The target is 3-hydroxyisobutyrate dehydrogenase from Paracoccaceae.

Target sequence: MLPSGLVVKDIVTEFINNFNPESTLIDCSTIDVKTTKEVCQTLGNKKVRMLDAPVSGGVQGAKSGSLTFMIGGSRDDFDKLSFLFEYMGSRSVYCGKNGSGQTAKICNNMILGVTMIATCEAFALADKLELDREAMFDVVSTSSGYSWSMNSYCPAPGVGPKAPSDNNYIPGFSSDLMLKDLTLSQNAADETKASTPMGDLAMKIYKDFVENKNGSGLDFSAILKTFEV

Starting binder sequence: MDFDDDDFEYVKAMFDQLMRMAKALKKHNKDGDIKEIIIIMVFDVDDDDDDDDFEKMKKYAKKEAKELFKFGVIAFFILDDDDDDDDDDD

A model of the two together, with the target as the first chain:
């Protein structure tokens, strides 16, 4: 498998001499921060501007125009082109210099992976303690344990607002993509010597789910199945 | 539909957003102050391994990239198939 960062780097390397000076490259892919910075430097040598602009919102966000673009780059470039993001989605958020958009994306999704696992573990524990799942939801969704995973994306079928768990875990956001983002977060943690023990465990749990427990192609909330006994 | 509907729906929705952006660029950039816009998008296709659906997505993306080019947008669309993860580094 060719990592997405290498694909982006290869495209830039192959076509760099075809790009006009003062053009702007907008990378909407989700790739590692290191590659983003390298690509930015390569483009800068040819006076090509760059914004990293990973997006959040999924299929429904794209259809409804409610996507969020997380922008890394120069403030001047962001300000000049911000109107384009408004036409492409609901909003853009300036995150800082190149790589900052990717940083925001992978950090958000590391939190998402950890909180989905925590939510699923808590449902499995509640099941063993014979707490009704609706009661579990009613308490947690209004208490300090609340999260997007519980409140808006509940992994327990038939509980909470409609979510992929109510449709046989047809994605949403696939477990494969969650594993990709967790892997990006842990590669970044290794490179920066950041301590992310929960992110590391989440990556390992999703890797096992995708590779060994028939999780590939299922929504990332299907991880609940691995805790049900 | 026969291929991964969520992936293709996402691809179509993103191209709709890009086309709106391209039309806005054409309308608001009459002085040429904004040069070429190059967009890179990588779509991680699920490993449902339907090769006919993958080719339909490629054909759709090529058609839409050609339309975007008419508005001064150079688009690179990469359909990354996780089924190719075995040994292929190139």
């Amino acid at each position: 498998m060719l990592p997405s960062g290498l694909v982006v780097k290869d495209i830039v390397t192959e076509f760099i001499n075809n790009f006009n000076p003062e053009s702007t490259l907008i990378d909407c892919s989700t790739i590692d921060v290191k590659t983003t910075k390298e690509v930015c430097q390569t483009l800068g040598n040819k006076k090509v501007r760059m914004l990293d602009a990973p997006v959040s919102g999924g299929v429904q966000g794209a259809k409804s125009g409610s996507l969020t673009f997380m922008i890394g780059g120069s403030r001047d470039d962001f300000d000049k082109l911000s109107f384009l993001f408004e036409y492409m989605g609901s909003r853009s958020v300036y995150c800082g210099k190149n790589g900052s958009g990717q940083t925001a994306k992978i950090c958000n999704n590391m939190i998402l992976g950890v909180t989905m696992i925590a939510t699923c573990e808590a449902f499995a524990l509640a099941d063993k303690l014979e707490l009704d799942r609706e009661a579990m939801f009613d308490v947690v969704s209004t208490s300090s344990g609340y999260s997007w995973s519980m409140n808006s994306y509940c992994p327990a079928p038939g509980v909470g607002p409609k979510a992929p768990s109510d449709n046989n875990y047809i994605p949403g956001f696939s477990s494969d993509l969650m594993l990709k983002d967790l892997t990006l977060s842990q590669n970044a943690a290794d490179e920066t010597k950041a301590s992310t023990p929960m992110g590391d465990l989440a990556m390992k749990i999703y890797k096992d789910f995708v590779e060994n427990k028939n999780g590939s192609g299922l929504d990332f909330s299907a991880i609940l199945k691995t805790f049900e006994v | 539909m026969d291929f991964d509907d969520d992936d293709f729906e996402y691809v179509k929705a993103m191209f709709d957003q890009l086309m709106r952006m391209a039309k806005a660029l054409k309308k608001h950039n009459k002085d040429g102050d904004i040069k070429e816009i190059i967009i890179i998008m990588v779509f991680d296709v699920d490993d449902d391994d339907d090769d006919d659906d993958f080719e339909k997505m490629k054909k759709y993306a090529k058609k839409e990239a050609k339309e975007l080019f008419k508005f001064g947008v150079i688009a690179f669309f990469i359909l990354d198939d996780d089924d190719d993860d075995d040994d292929d580094d190139d």

Every structure described here, and every gain, loss or lack of change in binding, is computed rather than measured.

## Trial 1: E9K, I37L, F76Y

The binder's Glu9 forms a salt bridge with target Lys63, Ile37 rests against target Ile26 and Leu81, and Phe76 meets target Ile11, Phe15 and Phe19. With all three replaced, the predicted grip is looser than that of the starting design, which remains the current lead. Tyr76 keeps its partners and Leu37 trades Ile26 for Thr24, while Lys9 loses the salt bridge. Setting lysine beside lysine is a plausible cost, though it is not tested alone.

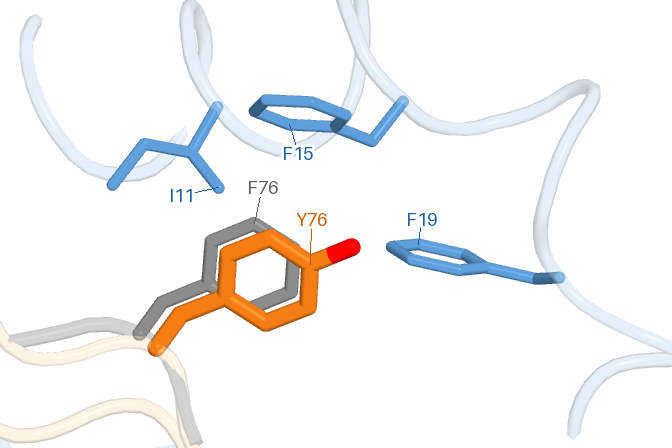
F76Y beside target Ile11, Phe15 and Phe19, with the old side chain gray, the new one orange and target residues blue. Each close-up shows one of several predicted models, with close polar atoms joined by dashes; the text goes by what most predictions agree on, which may be fewer bonds.

## Trial 2: D6N, K35F, I38M

The binder's Asp6 grazes target Val59, Lys35 touches target Glu22, and Ile38 lies on target Phe19 and Leu25. Our model suggests that these replacements hinder recognition. Asn6 hydrogen-bonds to the backbone of target Pro171 and Met38 keeps its strand pairing, but Phe35 moves onto target Lys80 and Leu81 and the binder shifts. Binder Ile34 loses target Leu81 and Phe83, possibly displaced by the new ring.

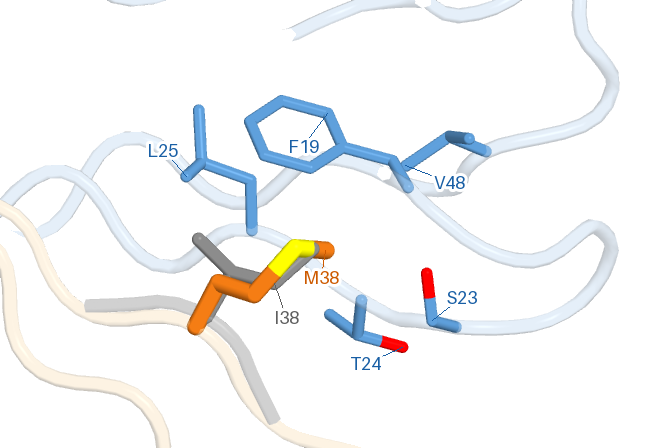
I38M with target Phe19, Ser23, Thr24 and Leu25.

## Trial 3: L25F, I78V

On the first helix, binder Leu25 brushes target Leu84; on the second strand, Ile78 contacts target Val7 and Ile11. With both replacements in place, the modelled binder appears to match the current lead, which is kept. Phe25 makes only glancing contact and the shorter Val78 gives up Ile11, suggesting some latitude in hydrophobic size.

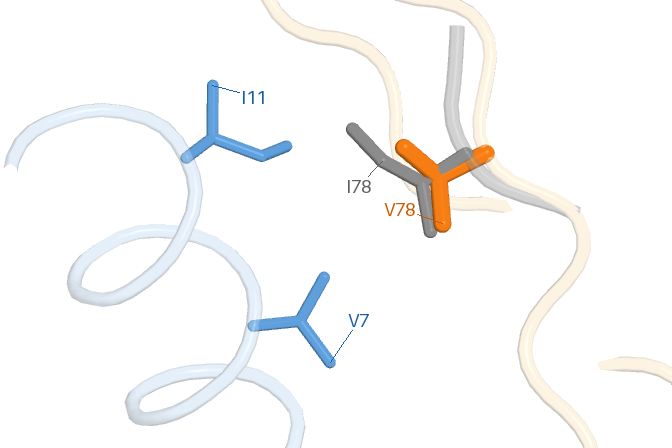
I78V with target Val7 and Ile11.

## Trial 4: A13L, E36Q

Binder Ala13 sits against target Ala62 and Lys63, while Glu36 hydrogen-bonds to target Asn20 and pairs with the backbone of Thr24. Predicted affinity is essentially unaltered, and neither replacement is retained. Leu13 finds no new partners. Gln36 adds a hydrogen bond to target Ser23, perhaps offset by binder Ile37 losing target Ile26.

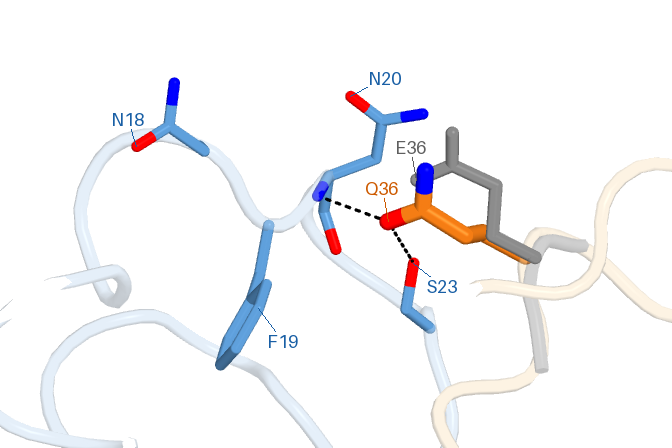
E36Q with target Asn20 and Ser23.

## Trial 5: I34E, D80P

The binder's loop residue Ile34 nestles against target Lys80, Leu81 and Phe83, and its Asp80 just reaches target Leu2. The variant's computed grip is looser than before. Neither new residue holds a contact, and the backbone hydrogen bond from binder Asp33 to target Lys80 disappears. A carboxylate probably suits this greasy patch poorly, although proline may also disturb the second strand.

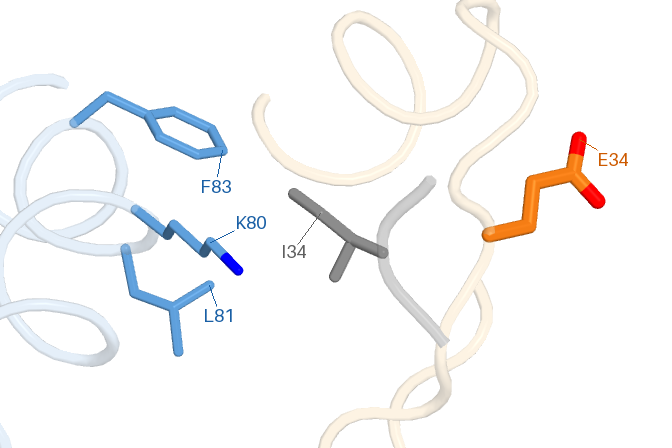
I34E with target Lys80, Leu81 and Phe83.

## Trial 6: F76Y, D85E

Binder Phe76 lies among target Ile11, Phe15 and Phe19, whereas Asp85 has no lasting partner. Our model suggests that this pair has little effect on recognition, so the current lead stands. Tyr76 preserves the ring's contacts and Glu85 stays free. This tolerance points to E9K or I37L as the liability in trial 1.

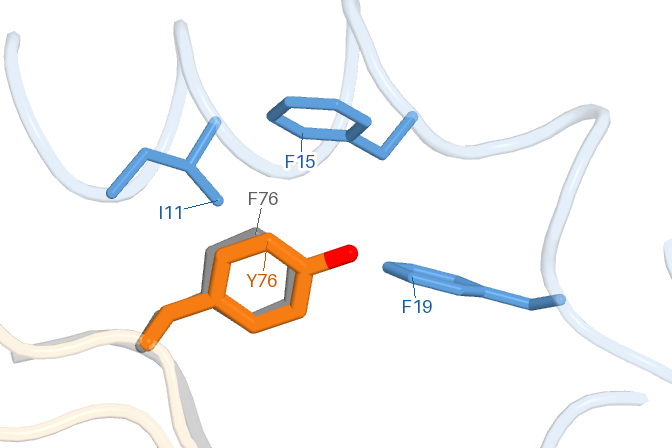
F76Y with target Ile11, Phe15 and Phe19.

## Trial 7: D6Q, E36Q

Binder Asp6 skims target Val59, and Glu36 bonds to target Asn20 and Thr24. With glutamine at both positions, the binder is predicted to match the current lead and is set aside. Gln6 remains peripheral, and Gln36 again reaches target Ser23 with no evident net benefit.

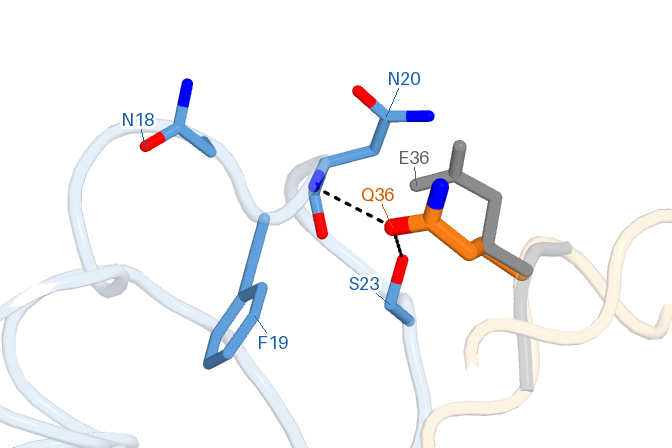
E36Q near target Asn18, Phe19, Asn20 and Ser23.

## Trial 8: Y10P, Q17Y

Binder Tyr10 covers target Gly58, Val59 and Ala62, while Gln17 hydrogen-bonds to the Ala62 backbone and touches target Met88. Expected affinity is compromised. Pro10 retains only Val59, and Tyr17 contacts target Leu67, Phe69 and Met88 but forfeits the hydrogen bond. Lost coverage, lost bonding and proline's strain on the helix could all contribute.

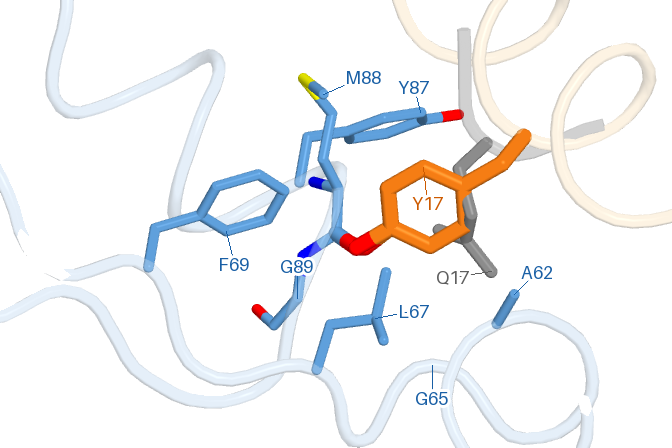
Q17Y with target Ala62, Leu67, Phe69 and Met88.

## Trial 9: K35V, V42I, D88E

Binder Lys35 touches target Glu22, Val42 meets target Ser29, and Asp88 is unengaged. The variant's predicted grip is no tighter or looser, leaving the current lead in place. Val35 keeps Glu22, so a positive charge seems dispensable there. Glu88 stays free, and Ile42 extends to target Ser4 and Val7 without apparent reward.

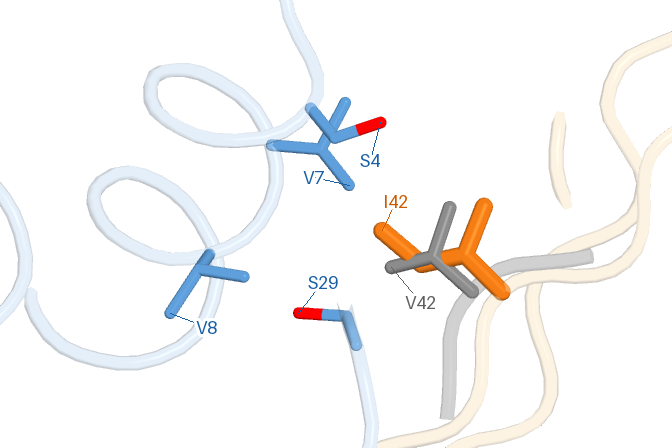
V42I with target Ser4, Val7 and Ser29.

## Trial 10: Q17E, A24S, H28Y

Along the binder's first helix, Gln17 bonds to the backbone of target Ala62, Ala24 faces target Tyr87, and His28 meets target Phe83. Our model suggests that the replacements hinder recognition. Ser24 stays on Tyr87 and Tyr28 gains a hydrogen bond to it, while Glu17 exchanges Ala62 for target Ser90. Glutamate cannot donate a hydrogen bond to a backbone carbonyl, which may explain part of the decline.

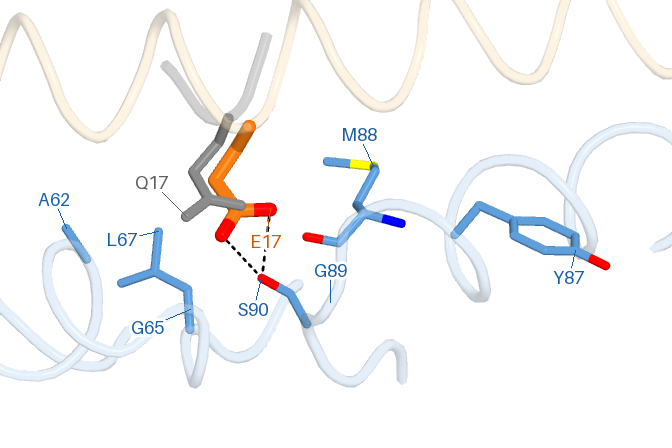
Q17E with target Ala62, Met88 and Ser90.

## Trial 11: Q17N, E36Q

Binder Gln17 spans target Ala62 and Met88, and Glu36 engages target Asn20 and Thr24. With these replacements, the binder is predicted to outbind the current lead and takes its place, carrying both forward. Asn17 hydrogen-bonds to the backbones of both Ala62 and Met88, and binder Arg20 settles against target Tyr87. Gln36 behaves as in trials 4 and 7, which show no gain, so the shorter amide at position 17 is the likelier cause.

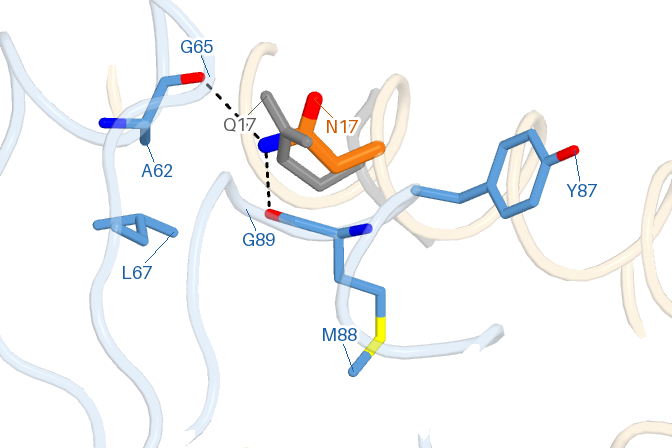
Q17N with target Ala62, Tyr87 and Met88.

## Trial 12: I34S, D44L

Binder Ile34 occupies the target's Lys80, Leu81 and Phe83 patch, and Asp44 touches target Leu177. Computed affinity is compromised. Leu44 keeps Leu177, but Ser34 disengages, and binder Asp33 and Lys35 also lose their partners. Together with trial 5, this suggests that the loop needs a hydrophobic anchor at position 34.

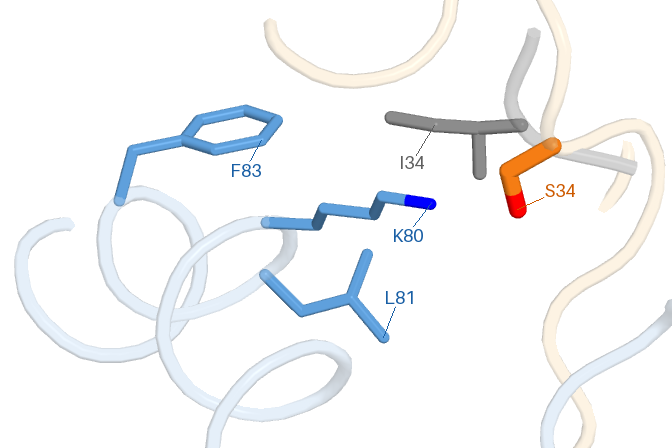
I34S with target Lys80, Leu81 and Phe83.

## Trial 13: Y10L, R20M, A24Y

Binder Tyr10 lies across target Gly58, Val59 and Ala62. Arg20 and Ala24 both contact target Tyr87, the arginine also bonding to its backbone. The variant's modelled grip is looser than before. Leu10, like Pro10, reaches only Val59, Met20 loses the hydrogen bond, and Tyr24 takes over target Phe83 from binder His28. A broad ring at position 10 may matter, although the effects cannot be separated.

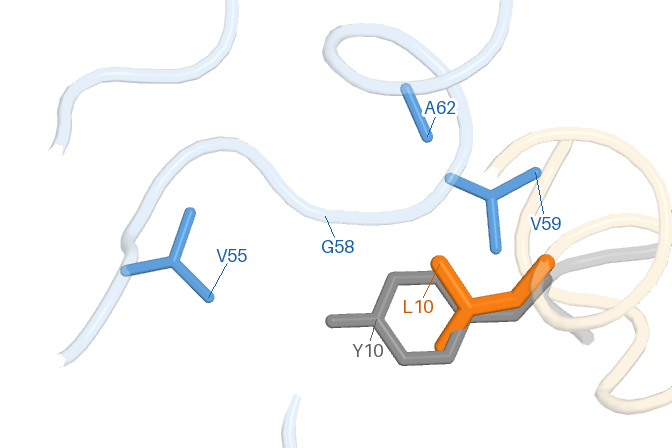
Y10L with target Gly58, Val59 and Ala62.

## Trial 14: L18A, M21P, A24V

Binder Leu18 leans on target Met88, Met21 on target Leu84 and Met88, and Ala24 on target Tyr87. Our model suggests that this combination severely hinders recognition. Ala18 almost loses Met88, whereas Pro21 and Val24 keep their neighbours. Thinner hydrophobic packing and a mid-helix proline, which lacks the amide hydrogen needed for helical bonding, probably undermine this face.

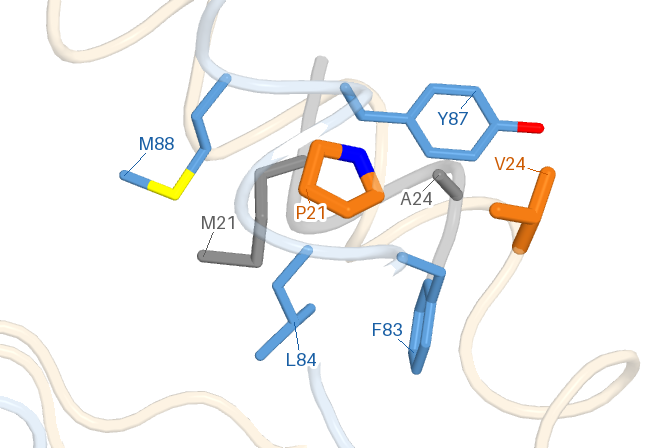
M21P and A24V with target Phe83, Leu84, Tyr87 and Met88.

## Trial 15: D44I, F69A, D80Q

Binder Asp44 touches target Leu177, while Phe69 and Asp80 make no persistent target contact. With all three replaced, the binder is predicted to outbind the current lead and succeeds it. Ile44 rests on target Leu177 and Lys180. Gln80 meets target Met1 and hydrogen-bonds to Ser4 and the Leu2 backbone, and Ala69 remains uninvolved. Either new foothold could explain the gain, which comes despite binder Asp82 approaching the like-charged target Asp176.

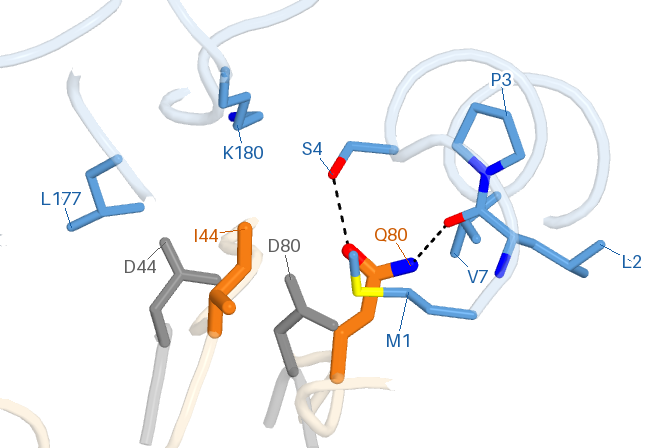
D80Q and D44I with target Met1, Leu2, Ser4, Leu177 and Lys180.

## Trial 16: K35P, K56E, D89H

Binder Lys35 contacts target Glu22, while Lys56 and Asp89 have no steady partners. Predicted affinity is about the same, and the current lead is retained. Pro35 keeps Glu22 and adds target Ser23, and the other two remain unengaged. This loop seems to accept proline more readily than the helix does.

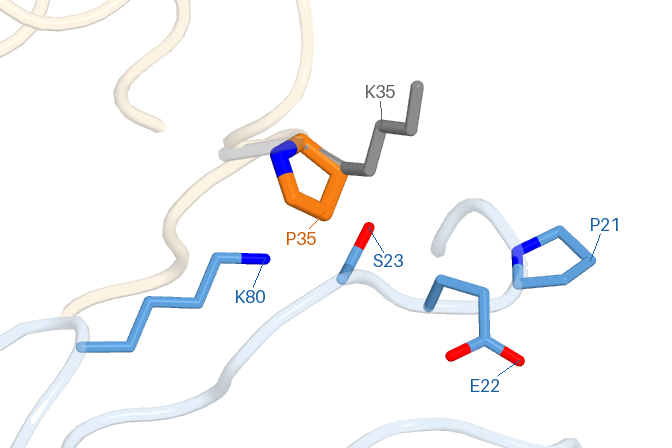
K35P with target Glu22 and Ser23.

## Trial 17: L25Q, I39A

In the current lead, binder Leu25 presses on target Leu84 and Ile39 on target Ile26. The variant's predicted grip is far looser. Both new side chains only graze their partners, and binder Gln80 loses target Met1 and Leu2. A polar residue and a small one probably leave this hydrophobic surface poorly covered.

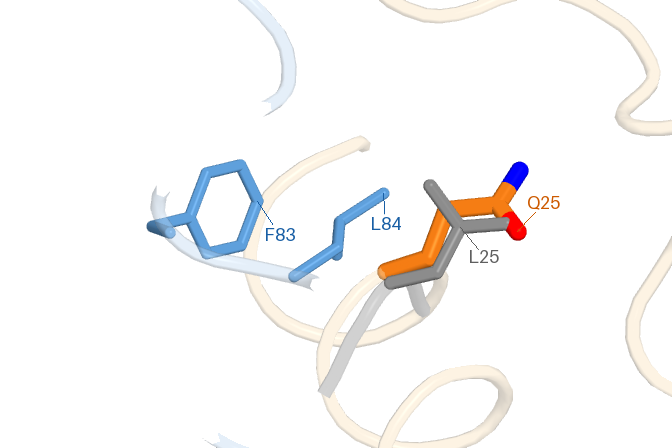
L25Q with target Phe83 and Leu84.

## The resulting design

The best design is that of trial 15, carrying Q17N, E36Q, D44I, F69A and D80Q. Its modelled interface is confident, and it is predicted to bind far better than the start.

Final binder sequence: MDFDDDDFEYVKAMFDNLMRMAKALKKHNKDGDIKQIIIIMVFIVDDDDDDDDFEKMKKYAKKEAKELAKFGVIAFFILQDDDDDDDDDD

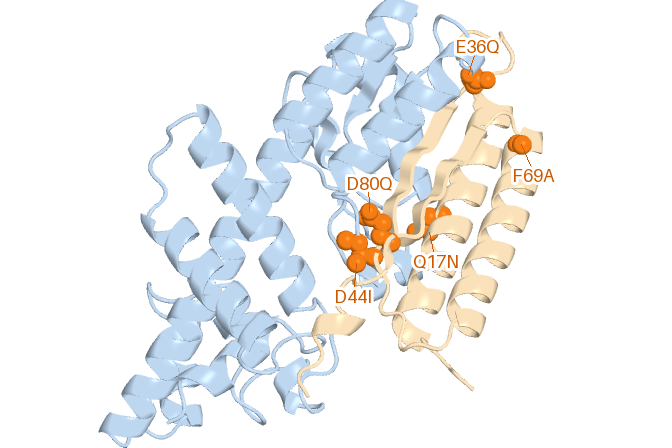
The final complex, with the target pale blue, the binder pale orange and side chains that differ from the start as orange spheres.

The predictions favor a binder strand that pairs with target Thr24, Ile26 and Cys28 through positions 36, 38 and 40, with bulky hydrophobic side chains at 37 to 40. Beside it, they favor an unbroken helix offering tyrosine at 10, hydrophobic residues at 18, 21 and 25 for target Leu84 and Met88, and arginine at 20 for target Tyr87. The best-supported preferences are a short, neutral amide at binder position 17 and a hydrophobic anchor at 34.

Isoleucine at 44 and glutamine at 80 are favored as part of a joint change, while either phenylalanine or tyrosine serves at 76. The computed losses argue against proline in the first helix, polar residues at 25 or 34, and alanine at 18 or 39, and more tentatively against lysine at 9 or a large ring at 35. Because every trial combines replacements, each of these preferences remains an inference.